Two Helices on a Methionine-Rich Face: A Minibinder Against a DUF4440 Domain

The target is a DUF4440 domain-containing protein from Alphaproteobacteria, and the binder is a minibinder of 63 residues.

Target sequence: MTTKREILDLERKFWTTMAGGEHQQSAGLLTSKAAMTGPMGTHTFSPSEYIKMSEGSSFSIENWAMSEEDVFFPTPDSAVCIYRVKQSVKNGGKTEKMDTMDTSVWVRDGDGWKCALHTEMPNQTH

Starting design: MKKKGDLLFYAYDKDGKEIEVYVSNDKKELRKIIKKVLSGELAPATPEFWFALQMQSLILLQQ

Backbone model:
Amino acid sequence: MTTKREILDLERKFWTTMAGGEHQQSAGLLTSKAAMTGPMGTHTFSPSEYIKMSEGSSFSIENWAMSEEDVFFPTPDSAVCIYRVKQSVKNGGKTEKMDTMDTSVWVRDGDGWKCALHTEMPNQTH
Amino acid sequence: MKKKGDLLFYAYDKDGKEIEVYVSNDKKELRKIIKKVLSGELAPATPEFWFALQMQSLILLQQ
């Protein structure tokens, strides 16, 4: 039986490998067709397209911290992971900060799990 | 107009023609590009452009 902690560990692994520039490892956590949704809408990609996007990106994550985490299983083969994340990213010599509410959908793939969808919404703060 | 430090991306205009889009760190210019994409005046032609715009939009919305 997969626990909430196991899904959170996978989500943190994605952030760790993404922040570390280990784009092959991050891509290995994705379904064959994955999606990202944000303020510009939804875009789908393969793991190889993810690697190209990441290698071509001018952004690098300097720090990240999750909070307000929860995980639930709508079916035995699907997990919804929700959390707040604060991150500092470097872009062209400038550090930018982001504070978002994120959701990931993980689906069972054999003995493990793969991420099919990730969404980010900006937090409206004071 | 191209400036030093700009990143080159590809998009489709409203007529479906592929065009070059130069993206700078200038927030006013970034907001203009974002508005054109959201209105349908521009459609990013590559996943790299979509990803760049997602990141920039999240940064701008935190202001």
């Amino acid at each position: 039986m997969t626990t909430k902690r196991e899904i959170l560990d996978l989500e943190r692994k994605f952030w760790t490998t993404m922040a570390g520039g280990e784009h092959q490892q991050s891509a290995g956590l994705l379904t064959s067709k994955a999606a990202m949704t944000g303020p510009m809408g939804t875009h789908t990609f393969s793991p190889s397209e993810y690697i190209k996007m990441s290698e071509g990106s001018s952004f690098s994550i300097e720090n990240w911290a999750m909070s307000e985490e929860d995980v639930f299983f709508p079916t035995p083969d699907s997990a919804v992971c929700i959390y707040r994340v604060k991150q500092s990213v470097k872009n062209g010599g400038k550090t930018e900060k982001m504070d978002t509410m994120d959701t990931s959908v993980w689906v069972r793939d054999g003995d493990g799990w793969k991420c099919a969808l990730h969404t980010e919404m900006p937090n409206q703060t004071h | 107009m191209k400036k030093k430090g700009d990143l080159l991306f590809y998009a489709y205009d409203k007529d479906g023609k592929e065009i070059e889009v130069y993206v700078s760190n200038d927030k006013k210019e970034l907001r203009k590009i974002i508005k054109k994409v959201l209105s349908g005046e521009l459609a990013p032609a590559t996943p790299e452009f979509w990803f760049a715009l997602q990141m920039q939009s999240l940064i701008l919305l935190q202001q």

Every complex described here is a computer model, and every verdict on binding is a prediction drawn from such models, not a laboratory measurement.

The starting design lays two helices against the target. The first helix makes a small greasy patch, with Ile34, Val37 and Leu38 all resting on target Met40. The second helix does most of the work. Near its start, Pro47, Glu48, Trp50 and Phe51 face target His43, Met53, Met36 and Met40. In its middle, Leu53, Gln54 and Ser57 sit over the target loop from Gly38 to Gly41, while Met55, Gln56 and Ile59 lie along target Phe59 and Met98. At its far end, Leu58 and Leu61 reach target Pro39 and Pro122, and Gln62 bonds to the main chain of target Asp99. The surface is thus largely nonpolar, rich in methionine, with charged residues such as Glu49, Glu96, Lys97 and Glu120 around it.

1. The first mutant is Ala52Tyr, in the middle of the second helix. Ala52 is too short to do more than brush target Phe59. The mutant scores above the starting design and becomes the current lead. Tyr52 now rests firmly on Phe59, and the likely reason is that a large aromatic side chain covers a surface that alanine leaves open.

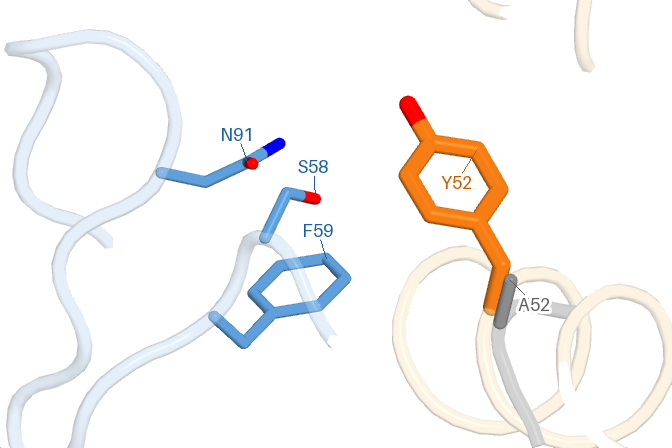
Ala52Tyr, with the old side chain in gray, the new one in orange, and target residues Ser58, Phe59 and Asn91 in blue. Only one of the repeated predictions is pictured each time, with dashes for its possible hydrogen bonds; the text follows the consensus of the predictions, so the two can differ.

2. The next mutant joins two changes on the second helix, Glu48Met/Gln62Lys. Glu48 lightly touches target Lys52 and Met53; Gln62 lies on Met98 and Asp99 and bonds to the main chain of Asp99. Predicted affinity is lower, so the current lead stays. Met48 shifts to target Gly56, and Lys62 leaves Asp99 for Lys97. Placing one lysine against another probably costs something, though the pair cannot show which change matters more.

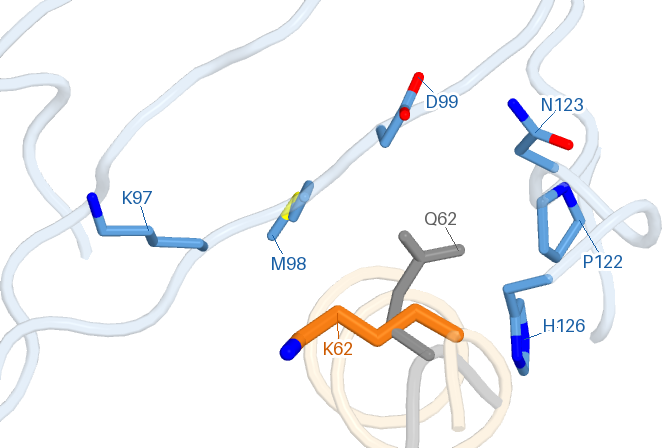
Gln62Lys, shown with target residues Lys97, Met98, Asp99, Pro122, Asn123 and His126.

3. Gln62Glu tests the same position alone. In the current lead, Gln62 has the contacts just described, with Met98 and Asp99. The mutant is inferior by the score and is not carried forward. Glu62 keeps every one of those contacts, including the bond to the main chain of Asp99, so lost contact is not the explanation. A plausible one is charge: glutamate brings a negative group next to an aspartate.

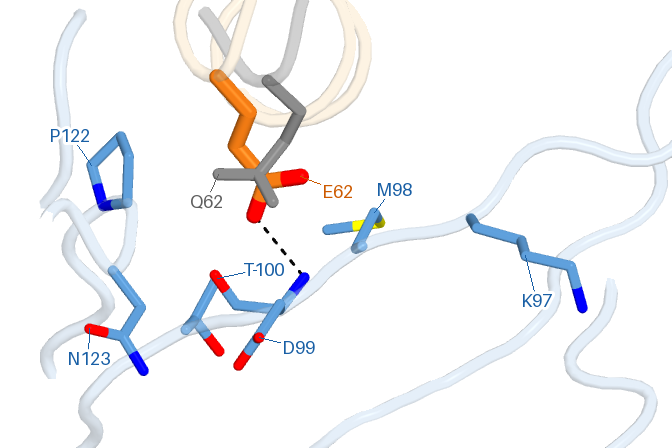
Gln62Glu, shown with target residues Lys97, Met98, Asp99, Thr100, Pro122 and Asn123.

4. Three changes come together in Lys27Arg/Leu38Tyr/Leu58Phe. Lys27, on the first helix, has no lasting contact with the target; Leu38, on the same helix, rests on Met40; Leu58, on the second, touches Pro39, Met98, Glu120 and Pro122. The calculation disfavors the mutant, and the current lead stands. Yet Tyr38 keeps Met40 and adds a bond to the main chain of Pro39, while Phe58 keeps its neighbors and adds Thr100. Arg27 still touches nothing steadily. The contacts do not explain the loss.

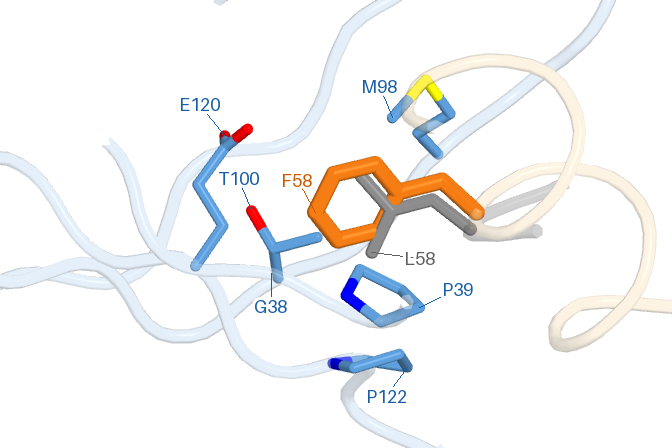
Leu58Phe, shown with target residues Gly38, Pro39, Met98, Thr100, Glu120 and Pro122.

5. Ile59Ser changes a residue near the end of the second helix, where Ile59 lies against target Phe59, Glu96 and Met98. This mutant scores far below the current lead, which is retained. Ser59 forms a hydrogen bond to Glu96 but no longer covers Phe59 or Met98. The inference is that one polar bond does not repay the loss of a bulky nonpolar side chain here.

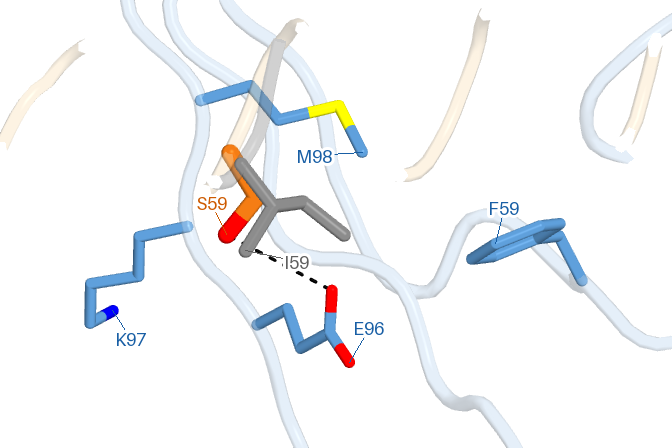
Ile59Ser, shown with target residues Phe59, Glu96, Lys97 and Met98.

6. Tyr52Leu/Ser57Trp revisits the tyrosine of the current lead and enlarges a serine one turn further along. Tyr52 rests on target Phe59; Ser57 sits on Pro39 and Met40. Predicted affinity is lower, and neither change is kept. Leu52 only grazes Ser58 and Phe59. Trp57 holds the same two residues as serine did, but nearby Leu53 loses Met40, while Gln62 picks up Pro122. The weaker cover on Phe59 may contribute, but the two changes are not separated.

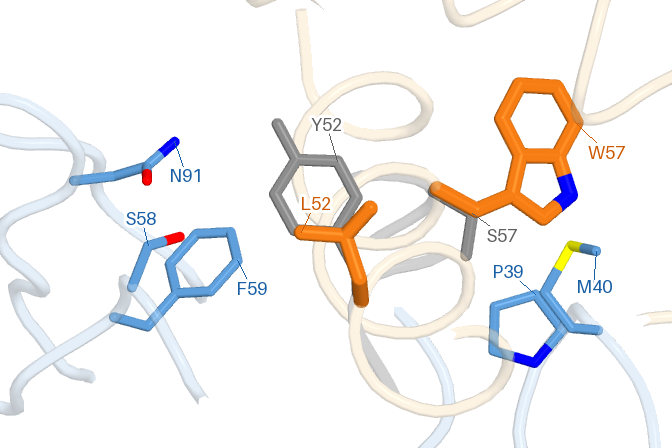
Ser57Trp and Tyr52Leu, shown with target residues Pro39, Met40, Ser58, Phe59 and Asn91.

7. Phe51Tyr/Leu53Lys alters two nonpolar residues of the second helix. Phe51 lies among target Met36, Met53 and Ser57, and Leu53 rests on Met40. The mutant is far inferior by the score, and the current lead remains. The model no longer places the binder reliably, so there are no new contacts to interpret. Both changes add polarity to a greasy surface, which may be the trouble, but the share of each is unknown.

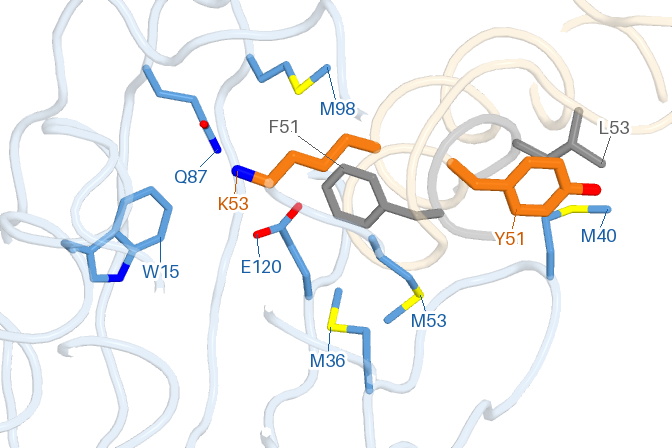
Phe51Tyr and Leu53Lys, shown with target residues Trp15, Met36, Met40, Met53, Gln87, Met98 and Glu120.

8. Leu53Trp takes up one of those positions by itself, replacing the leucine that rests on target Met40 with a much larger nonpolar residue. The calculation strongly disfavors it, and leucine stays in the current lead. Again the modeled placement is too uncertain for new contacts to be read. Since tryptophan is itself nonpolar, size is the likelier problem.

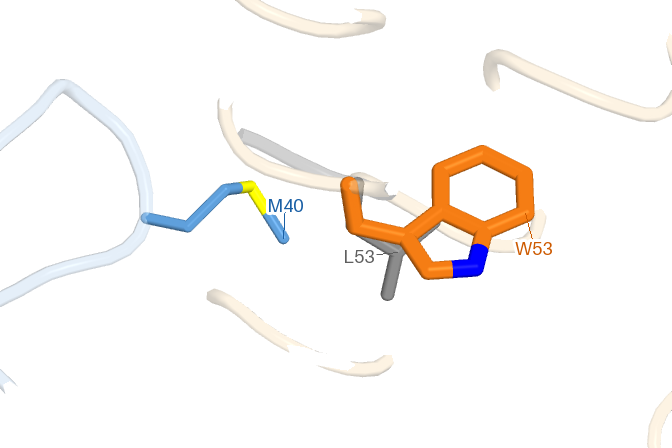
Leu53Trp, shown with target residue Met40.

9. Gln54Glu swaps an amide for a carboxylate of nearly equal size. Gln54 touches target Met36, Gly38 and Met40, and bonds to the main chain of Met40 and Gly41. The mutant scores level with the current lead and does not replace it. Glu54 still touches Gly38 and Met40 and bonds to the main chain of both, but it gives up Met36 and the bond to Gly41. The similar shape of the two side chains may be why so little changes.

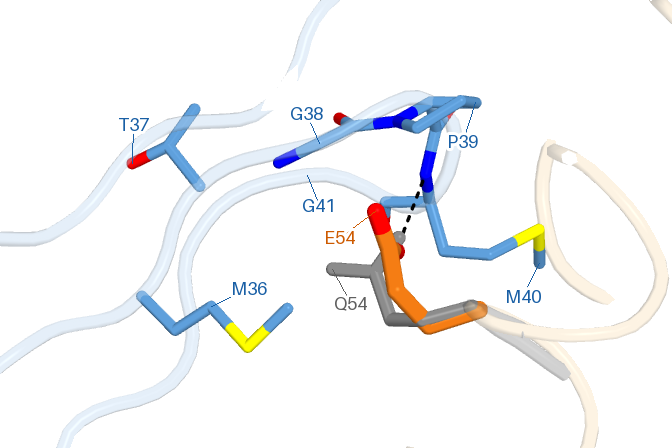
Gln54Glu, shown with target residues Met36, Thr37, Gly38, Pro39, Met40 and Gly41.

10. Leu7Glu/Phe51Met pairs a change on the first strand with one on the second helix. Leu7 just reaches target Ser58; Phe51 lies on Met36, Met53 and Ser57. Predicted affinity is essentially unchanged, and the current lead is kept. Glu7 gains a hydrogen bond to Ser58, while Met51 holds Met36 and Met53 but drops Ser57. Methionine is still large and nonpolar, which may be why the pair is tolerated.

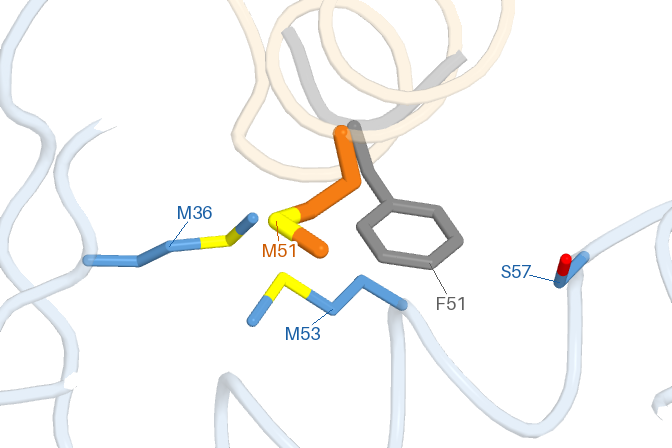
Phe51Met, shown with target residues Met36, Met53 and Ser57.

11. Pro47Asp/Gln54Asn/Met55Lys makes three changes along the second helix. Pro47 touches target His43 and Met53; Gln54 has the loop contacts already described; Met55 rests on Phe59 and Met98. The mutant is superior by the score, and all three changes enter the current lead. Asp47 keeps its neighbors and adds a hydrogen bond to His43, though it lies near Glu49, a like charge. Asn54 keeps Gly38 and Met40, bonds to the main chain of Met40 and gains a bond to Glu120. Lys55 still covers Phe59 and Met98. The added polar bonds may help, but credit belongs to the trio.

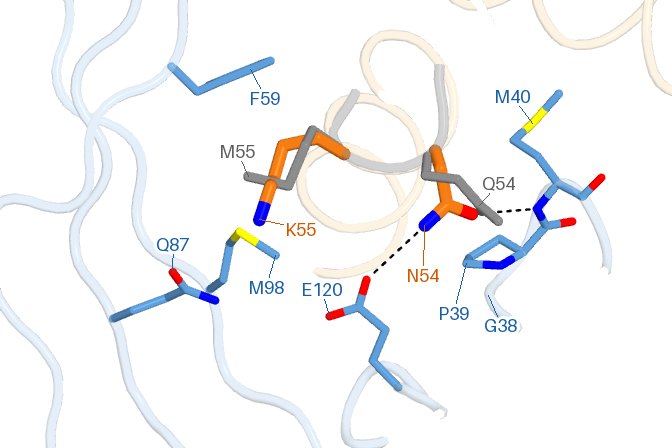
Gln54Asn and Met55Lys, shown with target residues Gly38, Pro39, Met40, Phe59, Gln87, Met98 and Glu120.

12. Leu58Ile/Gln62Asn works at the far end of the same helix. Leu58 touches target Pro39, Met98, Glu120 and Pro122; Gln62 touches Met98 and Asp99 and bonds to the main chain of Asp99. Predicted affinity is higher, and the pair joins the current lead. Ile58 meets the same four residues as leucine. Asn62 keeps both its contact with Asp99 and the main-chain bond, but releases Met98. Nothing in these contacts accounts for the gain.

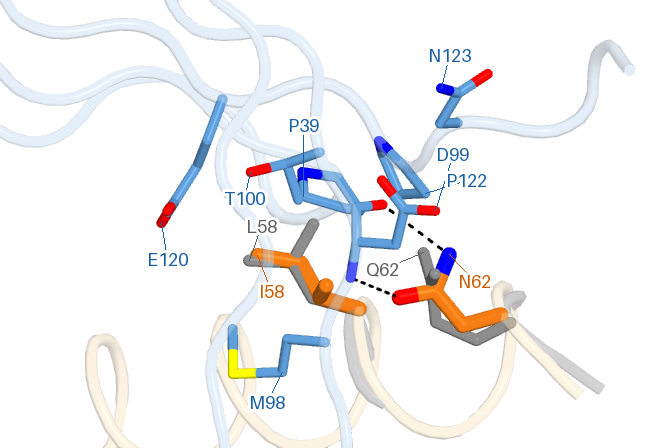
Leu58Ile and Gln62Asn, shown with target residues Pro39, Met98, Asp99, Thr100, Glu120, Pro122 and Asn123.

13. Trp50Gln/Phe51Tyr/Ile58Tyr changes three nonpolar residues at once. In the current lead, Trp50 spans target Met36, Met40, Gly41, Thr42 and His43, Phe51 rests on Met36, and Ile58 touches Pro39, Met98, Glu120 and Pro122. The mutant falls far below the lead and is set aside. The model gives no dependable placement, hence no new contacts. Losing the broad nonpolar cover of Trp50 is a likely factor, but the three changes cannot be told apart.

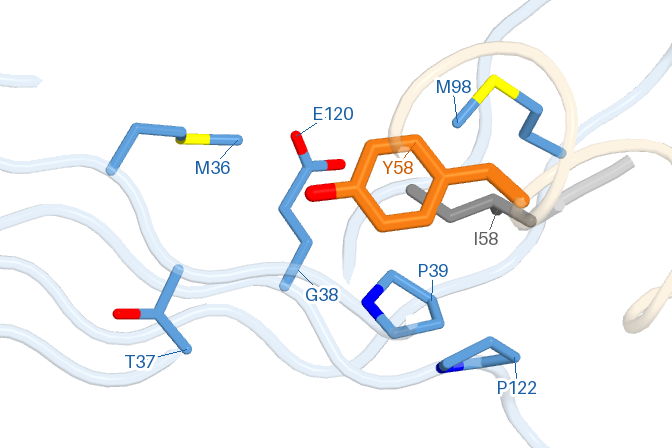
Ile58Tyr, shown with target residues Met36, Thr37, Gly38, Pro39, Met98, Glu120 and Pro122.

14. Lys55Tyr/Ile59Tyr puts two tyrosines one turn apart. Lys55 covers target Phe59 and Met98; Ile59 touches Phe59, Glu96 and Met98. The calculation disfavors the mutant, so lysine and isoleucine stay. Tyr55 adds Val89 to its contacts, but Tyr59 loses Phe59. Elsewhere, Leu7 gains Ser58 and Asn62 loses its packing against Asp99. The missing contact between residue 59 and Phe59 may matter, although the pair leaves this open.

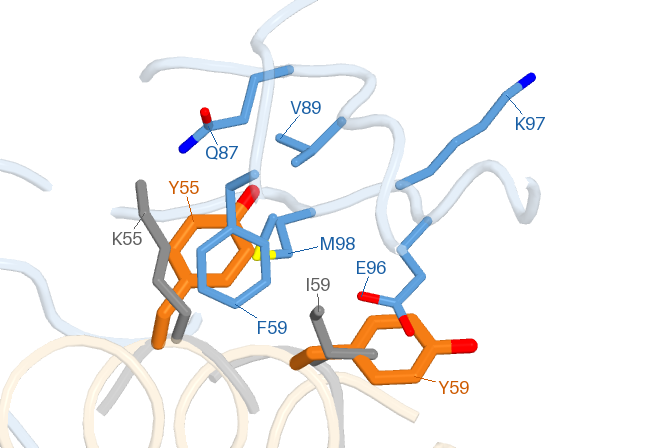
Ile59Tyr and Lys55Tyr, shown with target residues Phe59, Gln87, Val89, Glu96, Lys97 and Met98.

15. Asn54Phe/Ile59Arg/Asn62Lys changes three faces of the second helix. Asn54 touches target Gly38 and Met40 and bonds to Glu120 and the main chain of Met40; Ile59 covers Phe59, Glu96 and Met98; Asn62 holds Asp99. Predicted affinity is much lower, and the current lead is unchanged. Phe54 moves to Met36, Thr37 and Gly38, losing both bonds. Arg59 forms a salt bridge with Glu96 but abandons Phe59 and Met98. Lys62 trades Asp99 for Met98 and the main chain of Lys97. Trp50 also loses Met40 and Gly41, and Glu48 loses Met53, while Phe51 gains Ser57. The salt bridge evidently does not offset the combined losses.

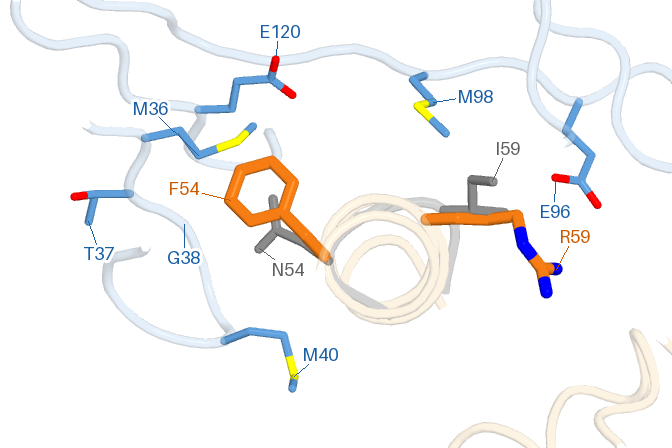
Asn54Phe and Ile59Arg, shown with target residues Met36, Thr37, Gly38, Met40, Glu96, Met98 and Glu120.

16. Asn25Gln lengthens a loop side chain at the rim, where Asn25 barely meets target Asn91. The mutant scores about the same as the current lead, which keeps its asparagine. Gln25 makes only faint contact with Asn91, Gly92 and Lys94, and the main chain of Asn62 gains a bond to Thr125. Such weak contact at residue 25 fits the small effect.

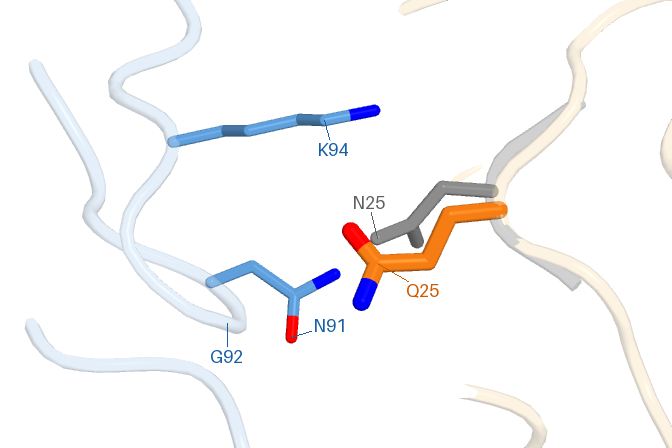
Asn25Gln, shown with target residues Asn91, Gly92 and Lys94.

The best design overall is therefore the lead established by Leu58Ile/Gln62Asn. It carries Pro47Asp, Ala52Tyr, Gln54Asn, Met55Lys, Leu58Ile and Gln62Asn, and it scores far above the starting design, with a confidently predicted interface.

Final design: MKKKGDLLFYAYDKDGKEIEVYVSNDKKELRKIIKKVLSGELAPATDEFWFYLNKQSIILLNQ

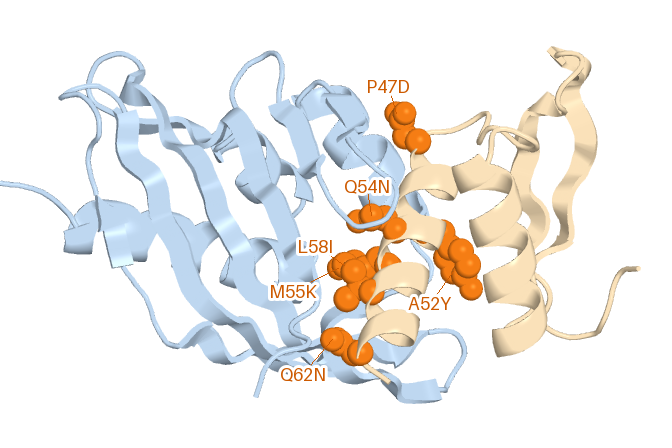
The whole final complex, with the target in pale blue, the binder in pale orange, and the side chains that differ from the starting design as orange spheres.

What this target wants from a binder, as far as the predictions show, is a well-fitted nonpolar helix with polar groups at chosen points. Binder positions 50, 51, 53, 58 and 59 carry much of the greasy contact. The predictions favor isoleucine at 59, over target Phe59 and Met98: serine alone is costly there, and tyrosine and arginine appear only in losing combinations. They favor leucine at 53, against Met40, where tryptophan alone is costly. Tryptophan at 50 and phenylalanine at 51 look worth keeping, though the evidence comes from combined changes; methionine at 51 appears in a neutral pair. Isoleucine suits 58 within a favorable pair.

An aromatic residue at 52 is favored over alanine, to cover Phe59. At 54, a side chain that can bond to the main chain of the 38–41 loop seems apt: glutamine and glutamate score alike, and asparagine belongs to a favorable trio. That trio also supports aspartate at 47, near His43, and lysine at 55, though not each on its own. At 62, beside Asp99, a neutral asparagine or glutamine is the safer choice; glutamate alone is disfavored, and lysine appears only in losing combinations.

The predictions advise against giving up nonpolar cover for a single polar bond or salt bridge, and against assuming that more contacts mean a better score.